Student: The target is an SRPBCC family protein from Mycobacteriales: MCAMSLGYVPVTVESTCRTSAATAMEVIAPIDLPTIFTGMGPLPAVREVRDQSGPWDTAGNTRTVVLSDGSTAREELTGYTRARHFSYELTEFTGTMRRLVAKVDGEWTFTPAGRNSLVRWTYSFFPHPGRTRLVRYIVAPLWRRYATATLARAIREAEQATV

The starting antibody Fv, numbered sequentially along each chain, is: VH: QVQLVQSGAEVKKPGSSVKVSCKASGGTVTFSATHWVRQAPGQGLEWMGGITLSDGETDYNQRFKGRVTITADESTSTAYMELSSLRSEDTAVYYCARRASEENEDEDVPYWGQGTLVTVSS VL: DIVMTQTPLSLSVTPGQPASISCRSSQSVTKTSGLSLLHWYLQKPGQSPQLLIYFASRRASGVPDRFSGSGSGTDFTLKISRVEAEDVGVYYCMQHLRGPRTFGQGTKLEIK

The two are predicted to dock like this:
Amino acid sequence: MCAMSLGYVPVTVESTCRTSAATAMEVIAPIDLPTIFTGMGPLPAVREVRDQSGPWDTAGNTRTVVLSDGSTAREELTGYTRARHFSYELTEFTGTMRRLVAKVDGEWTFTPAGRNSLVRWTYSFFPHPGRTRLVRYIVAPLWRRYATATLARAIREAEQATV
Amino acid sequence: QVQLVQSGAEVKKPGSSVKVSCKASGGTVTFSATHWVRQAPGQGLEWMGGITLSDGETDYNQRFKGRVTITADESTSTAYMELSSLRSEDTAVYYCARRASEENEDEDVPYWGQGTLVTVSS
Amino acid sequence: DIVMTQTPLSLSVTPGQPASISCRSSQSVTKTSGLSLLHWYLQKPGQSPQLLIYFASRRASGVPDRFSGSGSGTDFTLKISRVEAEDVGVYYCMQHLRGPRTFGQGTKLEIK
Repeated sequence: MCAMSLGYVPVTVESTCRTSAATAMEVIAPIDLPTIFTGMGPLPAVREVRDQSGPWDTAGNTRTVVLSDGSTAREELTGYTRARHFSYELTEFTGTMRRLVAKVDGEWTFTPAGRNSLVRWTYSFFPHPGRTRLVRYIVAPLWRRYATATLARAIREAEQATV
Repeated sequence: QVQLVQSGAEVKKPGSSVKVSCKASGGTVTFSATHWVRQAPGQGLEWMGGITLSDGETDYNQRFKGRVTITADESTSTAYMELSSLRSEDTAVYYCARRASEENEDEDVPYWGQGTLVTVSS
Repeated sequence: DIVMTQTPLSLSVTPGQPASISCRSSQSVTKTSGLSLLHWYLQKPGQSPQLLIYFASRRASGVPDRFSGSGSGTDFTLKISRVEAEDVGVYYCMQHLRGPRTFGQGTKLEIK
């Protein structure tokens, strides 16, 4: 369906987690970003998080994400429903992303799947005018590979969260 | 009702090995990981190590210096802990602890085995 | 290794009265994101340990609401609003932010 034109470029990855949806989300939503965003090719790792305004379970909280290339973005948690879903928005990009996108919207969903849970992560780029093709055909495929590896790391942490 | 059933008590001589089993029974559940914790008589709890069942990765307490080997057999829903080069200070109750969700449940249920007494004496 | 220090090590409580147990860690057990990898267990006499509280404040399934946990960083507290006879046993905190996982020394709770 090549005629469909979106004003944004979504990338969705998903995988099975061997925990309940509740456990998966309680581990993944507040996860230390540097532990799962380790870099891939030209895509930077997360170095640290600064200025987090509160727990990552309450919509409206914000923080600054600092990347390994020195660039930053501002993250706001925009939705949180225990054991089901959280969402966020990235704005105020510096570096290369500033020239490519106005914002990114992220969403994680957690769905019971028999004895497991299905973890789905959608990362939606909102390109500046004139940048959509670069984002859709260059950035998004690279991001999909990075996001797949990142999701696997997040799921491993949830599966290791045994008490 | 799912239960973790551990193998029976053992009496061992110093320098030998012991292998303790931990089998899930009484239902159908999926476990994400298994951990082993021991408790010497009159003492507190000490974590020995664990295994992540999706990829088989193990993590060990270095205090045991490679004397512990943790494995699992998914087909029998059984986890194992082997402790080698036994010493008298290894006399303890050994517990397995596993976290699992039951089919169509939203939340995990924590399970502990009944404990296995291992006595090391000359 | 992160050392977990519990206070008191023993306490006697009249049924119906509150109890409070402190757990202090030698290093923070709270992730930068705010999640505390600090858990509470109860070992009743002659039984295996059982999980009471995980992630500092979440009650495990089946745990009565008279149990509550709080704290962050290096200081954590387990509270029992009204102690009952069935609450007798040894309470342990445990952290798993840094390997190896480590437990506090335990707090024995008795009924007067």

Tutor: All structures and binding outcomes here are computed predictions, not measurements.

Student: The first mutant pairs heavy-chain T30A with S32E. Thr30 lies against target Arg18 and Arg115, and Ser32 against target Arg18 and Glu159. What happens?

Tutor: It ranks worse, so the start remains the incumbent. The model cannot place this mutant reliably, leaving no new contacts to interpret. Alanine may give up packing, or glutamate may repel target Glu159, but neither effect is isolated.

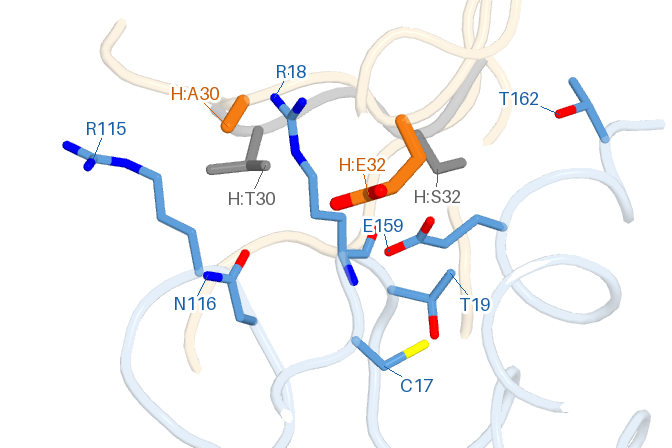
Heavy-chain T30A and S32E laid onto the starting pose near target Arg18, Arg115 and Glu159, with old side chains gray, new ones orange and target residues blue. Dashes in these pictures mark polar contacts in a single prediction; the text follows the consensus of the predictions, so the two can differ.

Student: What about heavy-chain P110T? That CDR-H3 proline has no consistent contact with the target.

Tutor: The mutant is predicted to bind far more tightly and becomes the incumbent. Thr110 packs against Val163, the target's last residue. Elsewhere, heavy-chain Thr30 gains a hydrogen bond to target Arg115, while heavy-chain Asn104 and Asp106 lose their links to target Gly114 and Arg84. The new packing probably helps, and removing proline's backbone constraint may let the loop settle differently.

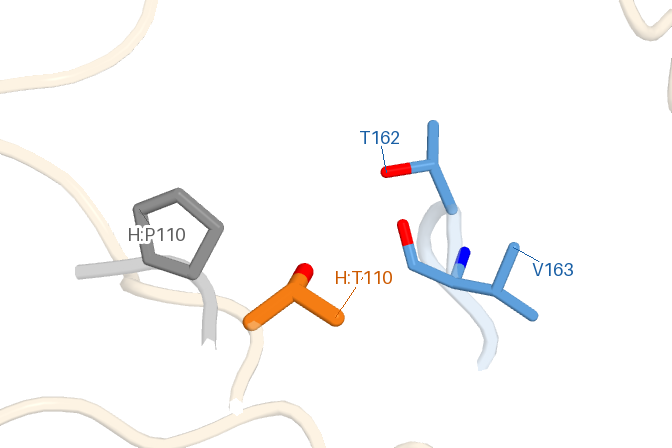
Heavy-chain P110T beside target Thr162 and Val163.

Student: Light-chain Leu37, in CDR-L1, also lacks a steady partner. How does L37Y fare?

Tutor: It is predicted to be deleterious and is dropped. Tyr37 only grazes target Val27, and light-chain Lys31 loses its salt bridge to target Glu157, although the heavy chain gains salt bridges elsewhere. In this version of the loop, the ring may disturb its neighbours without finding a firm contact itself.

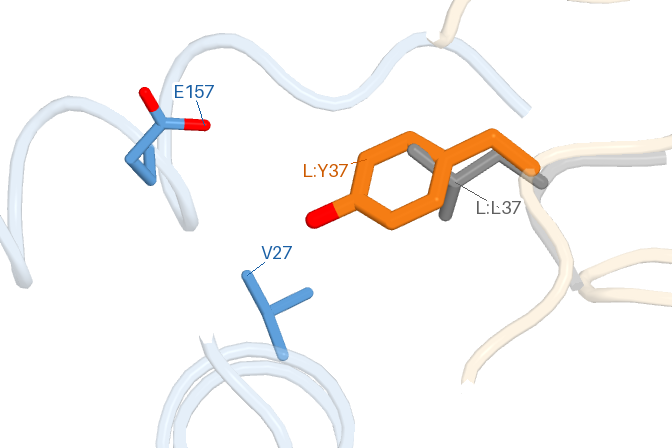
Light-chain L37Y with target Val27 and Glu157.

Student: In the incumbent, light-chain Lys31 makes that salt bridge and rests against target Asp32. What does K31N do?

Tutor: The modelled interaction gets stronger, and K31N is carried forward. Asn31 gives up the salt bridge, stays against target Asp32 and hydrogen-bonds to the backbone of target Pro30. Light-chain Thr32 and Ser33 gain hydrogen bonds to target Asp32 and Arg63, respectively. A short, neutral amide seems to fit CDR-L1 more closely to this target loop.

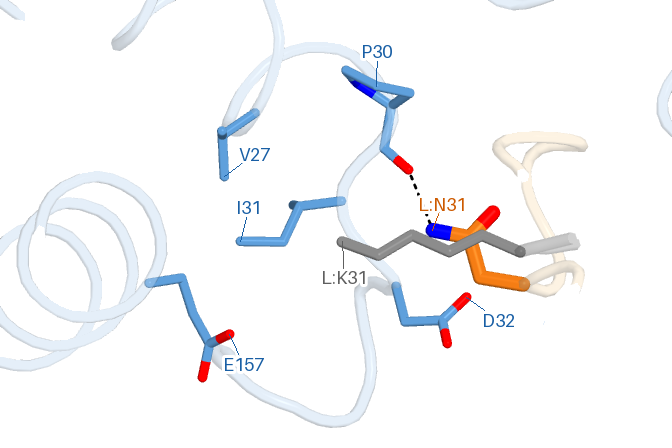
Light-chain K31N near target Pro30, Asp32 and Glu157.

Student: Heavy-chain Thr30 now touches target Arg18 and hydrogen-bonds to Arg115. What about T30S?

Tutor: It is predicted to be neutral, so threonine stays. Ser30 lies against target Arg115 and hydrogen-bonds to Asn116 instead. Either small hydroxyl side chain can apparently find a partner here.

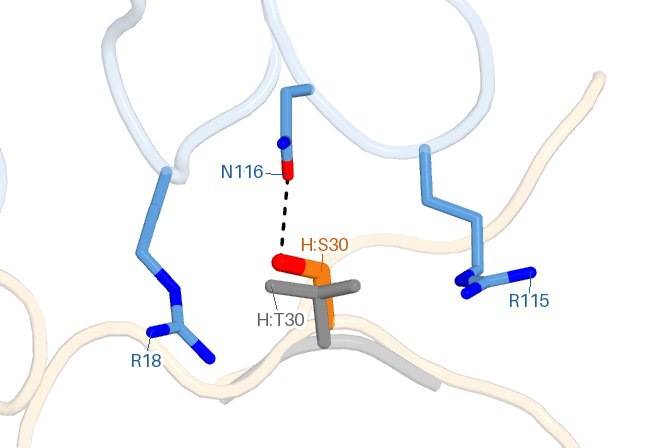
Heavy-chain T30S among target Arg18, Arg115 and Asn116.

Student: Next, heavy-chain E57G comes with light-chain N31D. Glu57 only brushes target Arg156, while Asn31 bonds to the target's Pro30 backbone and touches its Asp32.

Tutor: This mutant ranks far worse, and neither edit is kept. Gly57 remains marginal. Asp31 still touches target Asp32 but loses the hydrogen bond. Aspartate cannot donate to a backbone carbonyl, and it puts one negative charge beside another. That is a plausible cause, though glycine could also loosen CDR-H2.

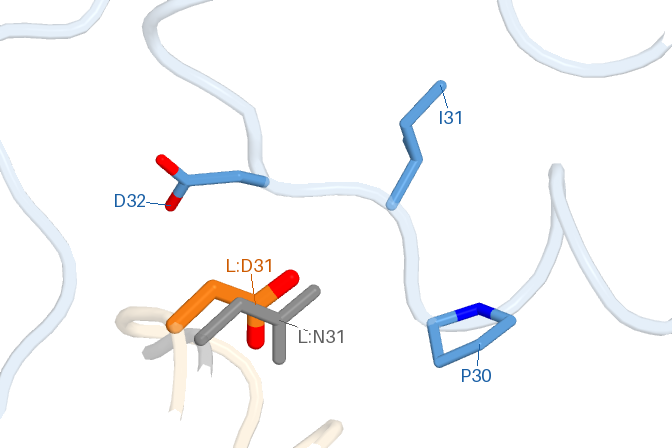
Light-chain N31D beside target Pro30, Ile31 and Asp32.

Student: Heavy-chain Glu103 sits against target Gly114. Does shortening it with E103D matter?

Tutor: Predicted binding is about the same, and the incumbent stands. Asp103 forms a salt bridge with target Arg115 and a hydrogen bond to its backbone, while heavy-chain Arg99 bonds to the backbone of target Ala161. The cost of stripping water from these charged groups may offset the added contacts.

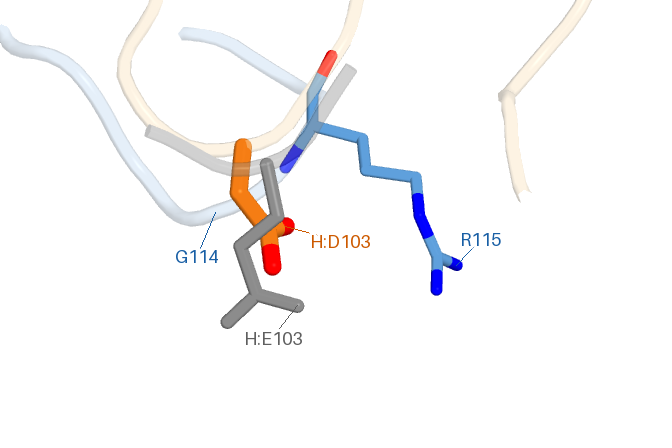
Heavy-chain E103D with target Gly114 and Arg115.

Student: Suppose heavy-chain E102L joins light-chain N31T. Glu102 hardly reaches target Arg115, and Asn31 has its contacts with target Pro30 and Asp32.

Tutor: By the model, that mutant is less likely to bind, so it is set aside. Leu102 stays peripheral, and Thr31 touches target Asp32 without bonding to Pro30. Both replacements for Asn31 lose that bond, which suggests the amide's reach and donor group matter, though each comes with a second edit.

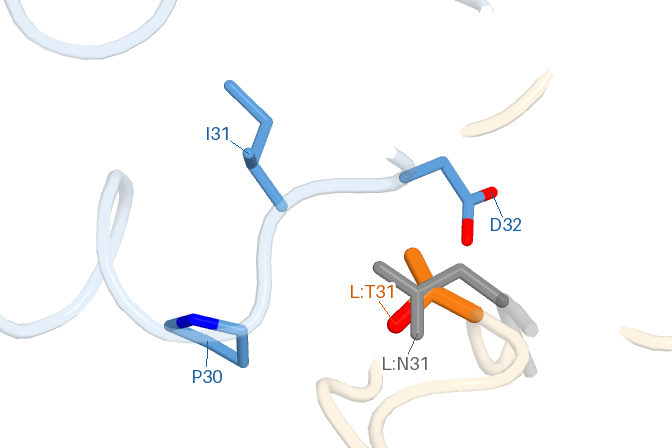
Light-chain N31T near target Pro30, Ile31 and Asp32.

Student: How about heavy-chain T28D with E57I? Thr28 skims target Arg115, and Glu57 skims target Arg156.

Tutor: Together they are predicted to be neutral and are not adopted. Asp28 packs against target Arg115 and forms a salt bridge, while Ile57 remains at the fringe. As with E103D, pairing a charge with this arginine brings no evident gain, perhaps because water competes well for it.

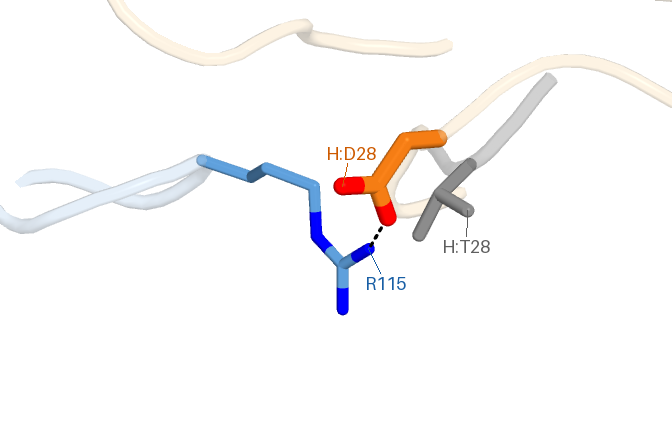
Heavy-chain T28D beside target Arg115.

Student: Another mutant has heavy-chain T30Y and A33H. Thr30 contacts target Arg18 and Arg115, whereas Ala33 scarcely meets target Glu159 and Gln160. What is predicted?

Tutor: It is predicted to bind more weakly, so the incumbent holds. His33 packs against target Gln160, but Tyr30 loses the hydrogen bond to target Arg115 and only grazes Arg18 and Asn116. Since serine is tolerated, position 30 may prefer a small hydroxyl side chain, although histidine could share the blame.

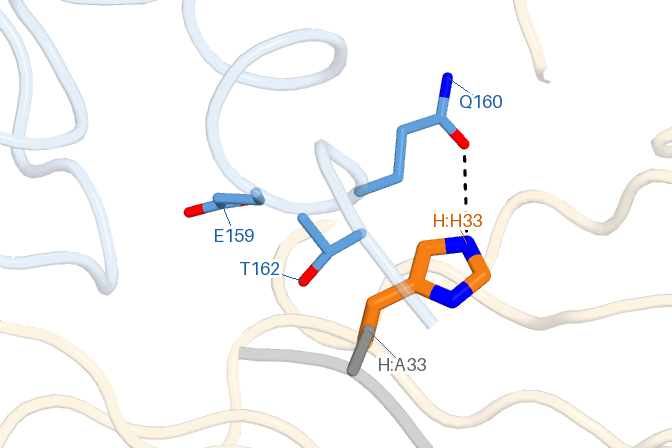
Heavy-chain A33H with target Glu159, Gln160 and Thr162.

Student: Now light-chain S33G accompanies L37Y. Ser33 lies against target Pro30 and hydrogen-bonds with Pro30, Gln52 and Arg63. Leu37 still has no steady contact.

Tutor: The pair is predicted to be beneficial, and both edits enter the incumbent. Gly33 makes a backbone-to-backbone hydrogen bond with target Trp56, and Tyr37 packs against target Glu157 and hydrogen-bonds to it. Light-chain Leu35 and Tyr54 also gain packing on target Glu26 and Thr162, respectively.

L37Y alone ranks worse in the earlier loop, so context seems to matter. Glycine may let the loop reshape, and K31N may have freed target Glu157 for tyrosine. Neither new edit can take the credit alone.

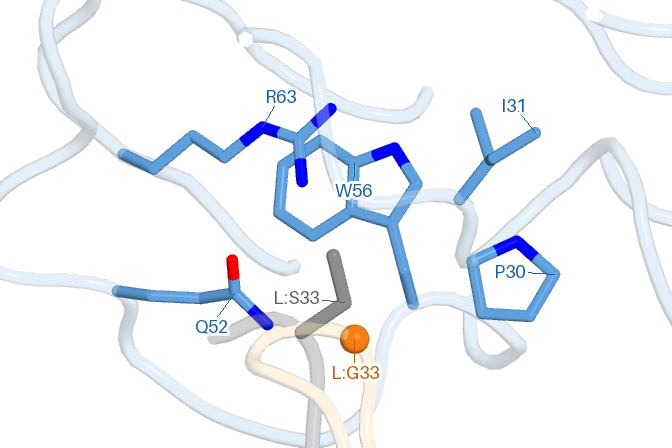
Light-chain S33G among target Pro30, Gln52, Trp56 and Arg63.

Student: What of heavy-chain E105P with T110I? Glu105 brushes target Ser20, and Thr110 rests on target Val163.

Tutor: The ranking hardly moves, so neither is kept. Pro105 has no stable contact, and Ile110 preserves the packing on target Val163. Heavy-chain Arg99 trades its hydrogen bond to target Thr162 for bonds to the backbone of Ala158 and Glu159. Threonine and isoleucine are both beta-branched, so shape may matter more than the hydroxyl at position 110.

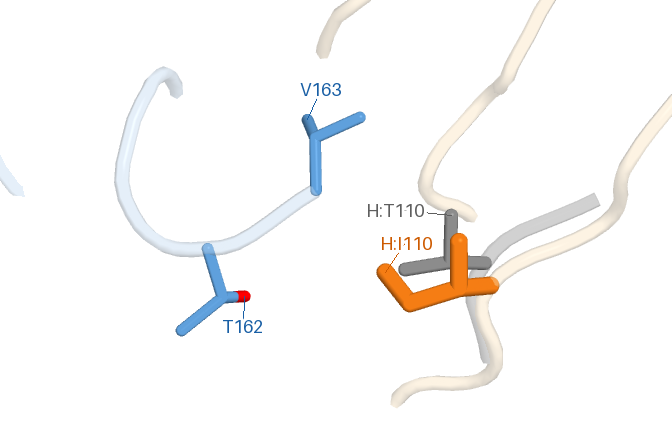
Heavy-chain T110I beside target Thr162 and Val163.

Student: Consider heavy-chain S101T with light-chain Y54L. Ser101 touches target Thr19 and Ser20 and bonds to the backbone of target Arg115. Tyr54, in the framework, lies against target Thr162.

Tutor: The modelled interaction is about as strong as before, leaving the incumbent in place. Thr101 touches target Ser20 and bonds to that residue's backbone instead, while Leu54 maintains the contact with target Thr162. That packing apparently does not require an aromatic ring.

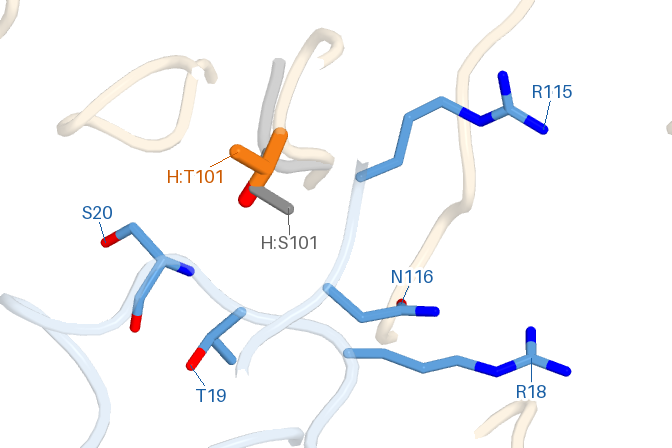
Heavy-chain S101T, from the paired mutant, near target Thr19, Ser20 and Arg115.

Student: And heavy-chain S101T alone, starting from those same serine contacts?

Tutor: It too is predicted to be neutral, and serine stays. Thr101 again bonds to the backbone of target Ser20. Among other shifts, target Thr162 gains a hydrogen bond from light-chain His39 and loses one from heavy-chain Arg99. This looks like an exchange of comparable contacts.

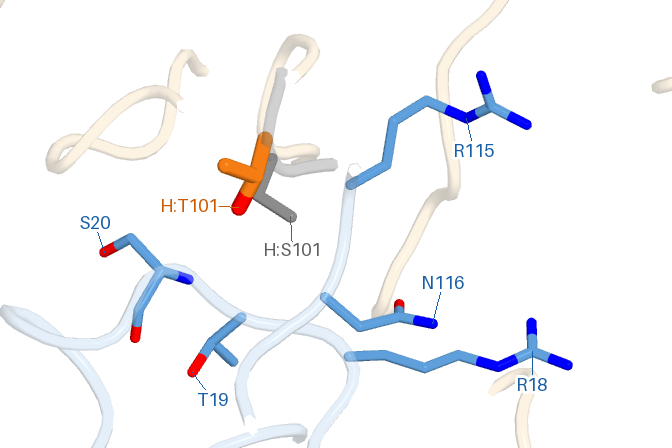
Heavy-chain S101T alone with target Thr19, Ser20 and Arg115.

Student: Heavy-chain Glu102 makes only glancing contact with target Gly114 and Arg115. What does E102W do?

Tutor: The mutant ranks level with the incumbent and is not retained. Tryptophan touches the same residues just as lightly, so this position probably lies too far out for extra bulk to help.

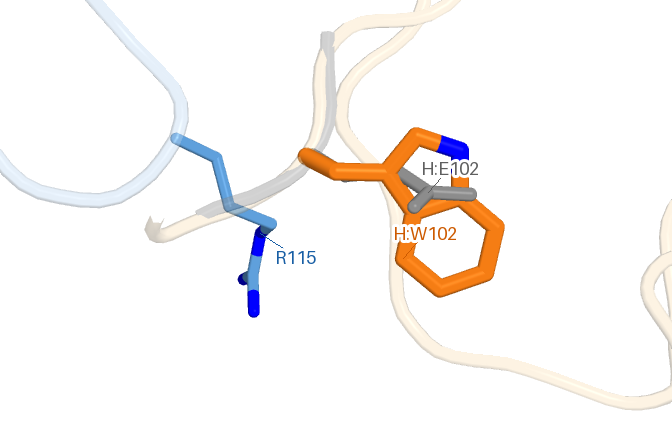
Heavy-chain E102W near target Arg115.

Student: How does heavy-chain E107D with light-chain H39T compare? Glu107 grazes target Ser20, and His39 packs against target Thr162.

Tutor: By the model it is about equally likely to bind, so the incumbent stays. Asp107 lightly touches target Ser20 and Thr23, and Thr39 only skims target Thr162 and Val163. Heavy-chain Thr28 replaces Thr30 in bonding to target Arg115, and light-chain His96 gains a bond to the backbone of target Ala161. Small gains and losses may cancel.

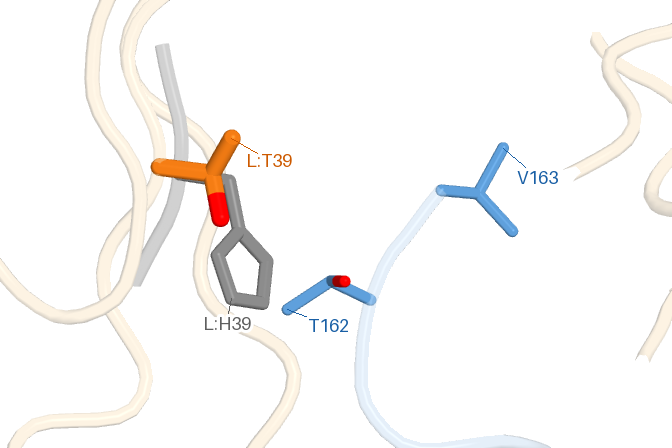
Light-chain H39T beside target Thr162 and Val163.

Student: Which design is best overall?

Tutor: The incumbent with heavy-chain P110T and light-chain K31N, S33G and L37Y, which ranks far better than the start: VH: QVQLVQSGAEVKKPGSSVKVSCKASGGTVTFSATHWVRQAPGQGLEWMGGITLSDGETDYNQRFKGRVTITADESTSTAYMELSSLRSEDTAVYYCARRASEENEDEDVTYWGQGTLVTVSS VL: DIVMTQTPLSLSVTPGQPASISCRSSQSVTNTGGLSYLHWYLQKPGQSPQLLIYFASRRASGVPDRFSGSGSGTDFTLKISRVEAEDVGVYYCMQHLRGPRTFGQGTKLEIK

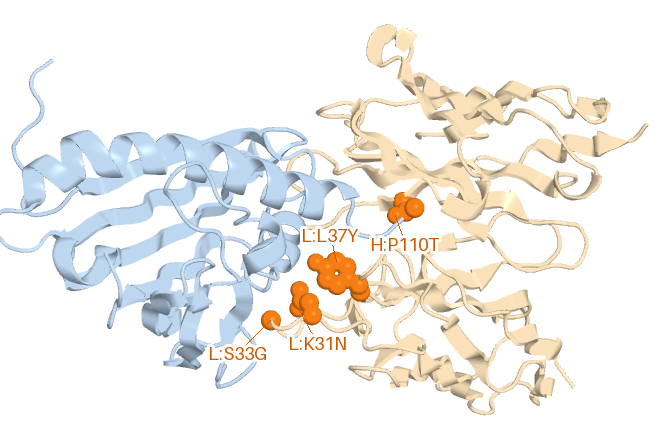
The whole final complex, with the target pale blue, the binder pale orange and the side chains that differ from the start as orange spheres.

Student: So what does this target want from a binder?

Tutor: The predictions favor enclosing the target's end, Thr162 and Val163, with heavy-chain His35 and Arg99, light-chain Tyr41, and threonine or isoleucine in place of proline at heavy-chain 110. In light-chain CDR-L1, they favor a neutral amide at 31 for the target's Pro30 backbone, and Gly33 together with Tyr37 for target Trp56 and Glu157.

Around these, heavy-chain Asp55 and Glu74 pair with target Arg156 and Arg18, heavy-chain Asp108 bonds to target Ser20 and Thr23, and light-chain Arg58 pairs with target Glu26, though no mutant tests those positions. Small hydroxyl side chains suit heavy-chain 30 and 101.

On the evidence of paired edits only, the predictions disfavor aspartate or threonine at light-chain 31, and added bulk or negative charge at heavy-chain 30, 32 and 33. Extra salt bridges to target Arg115 and a larger side chain at heavy-chain 102 bring no predicted gain.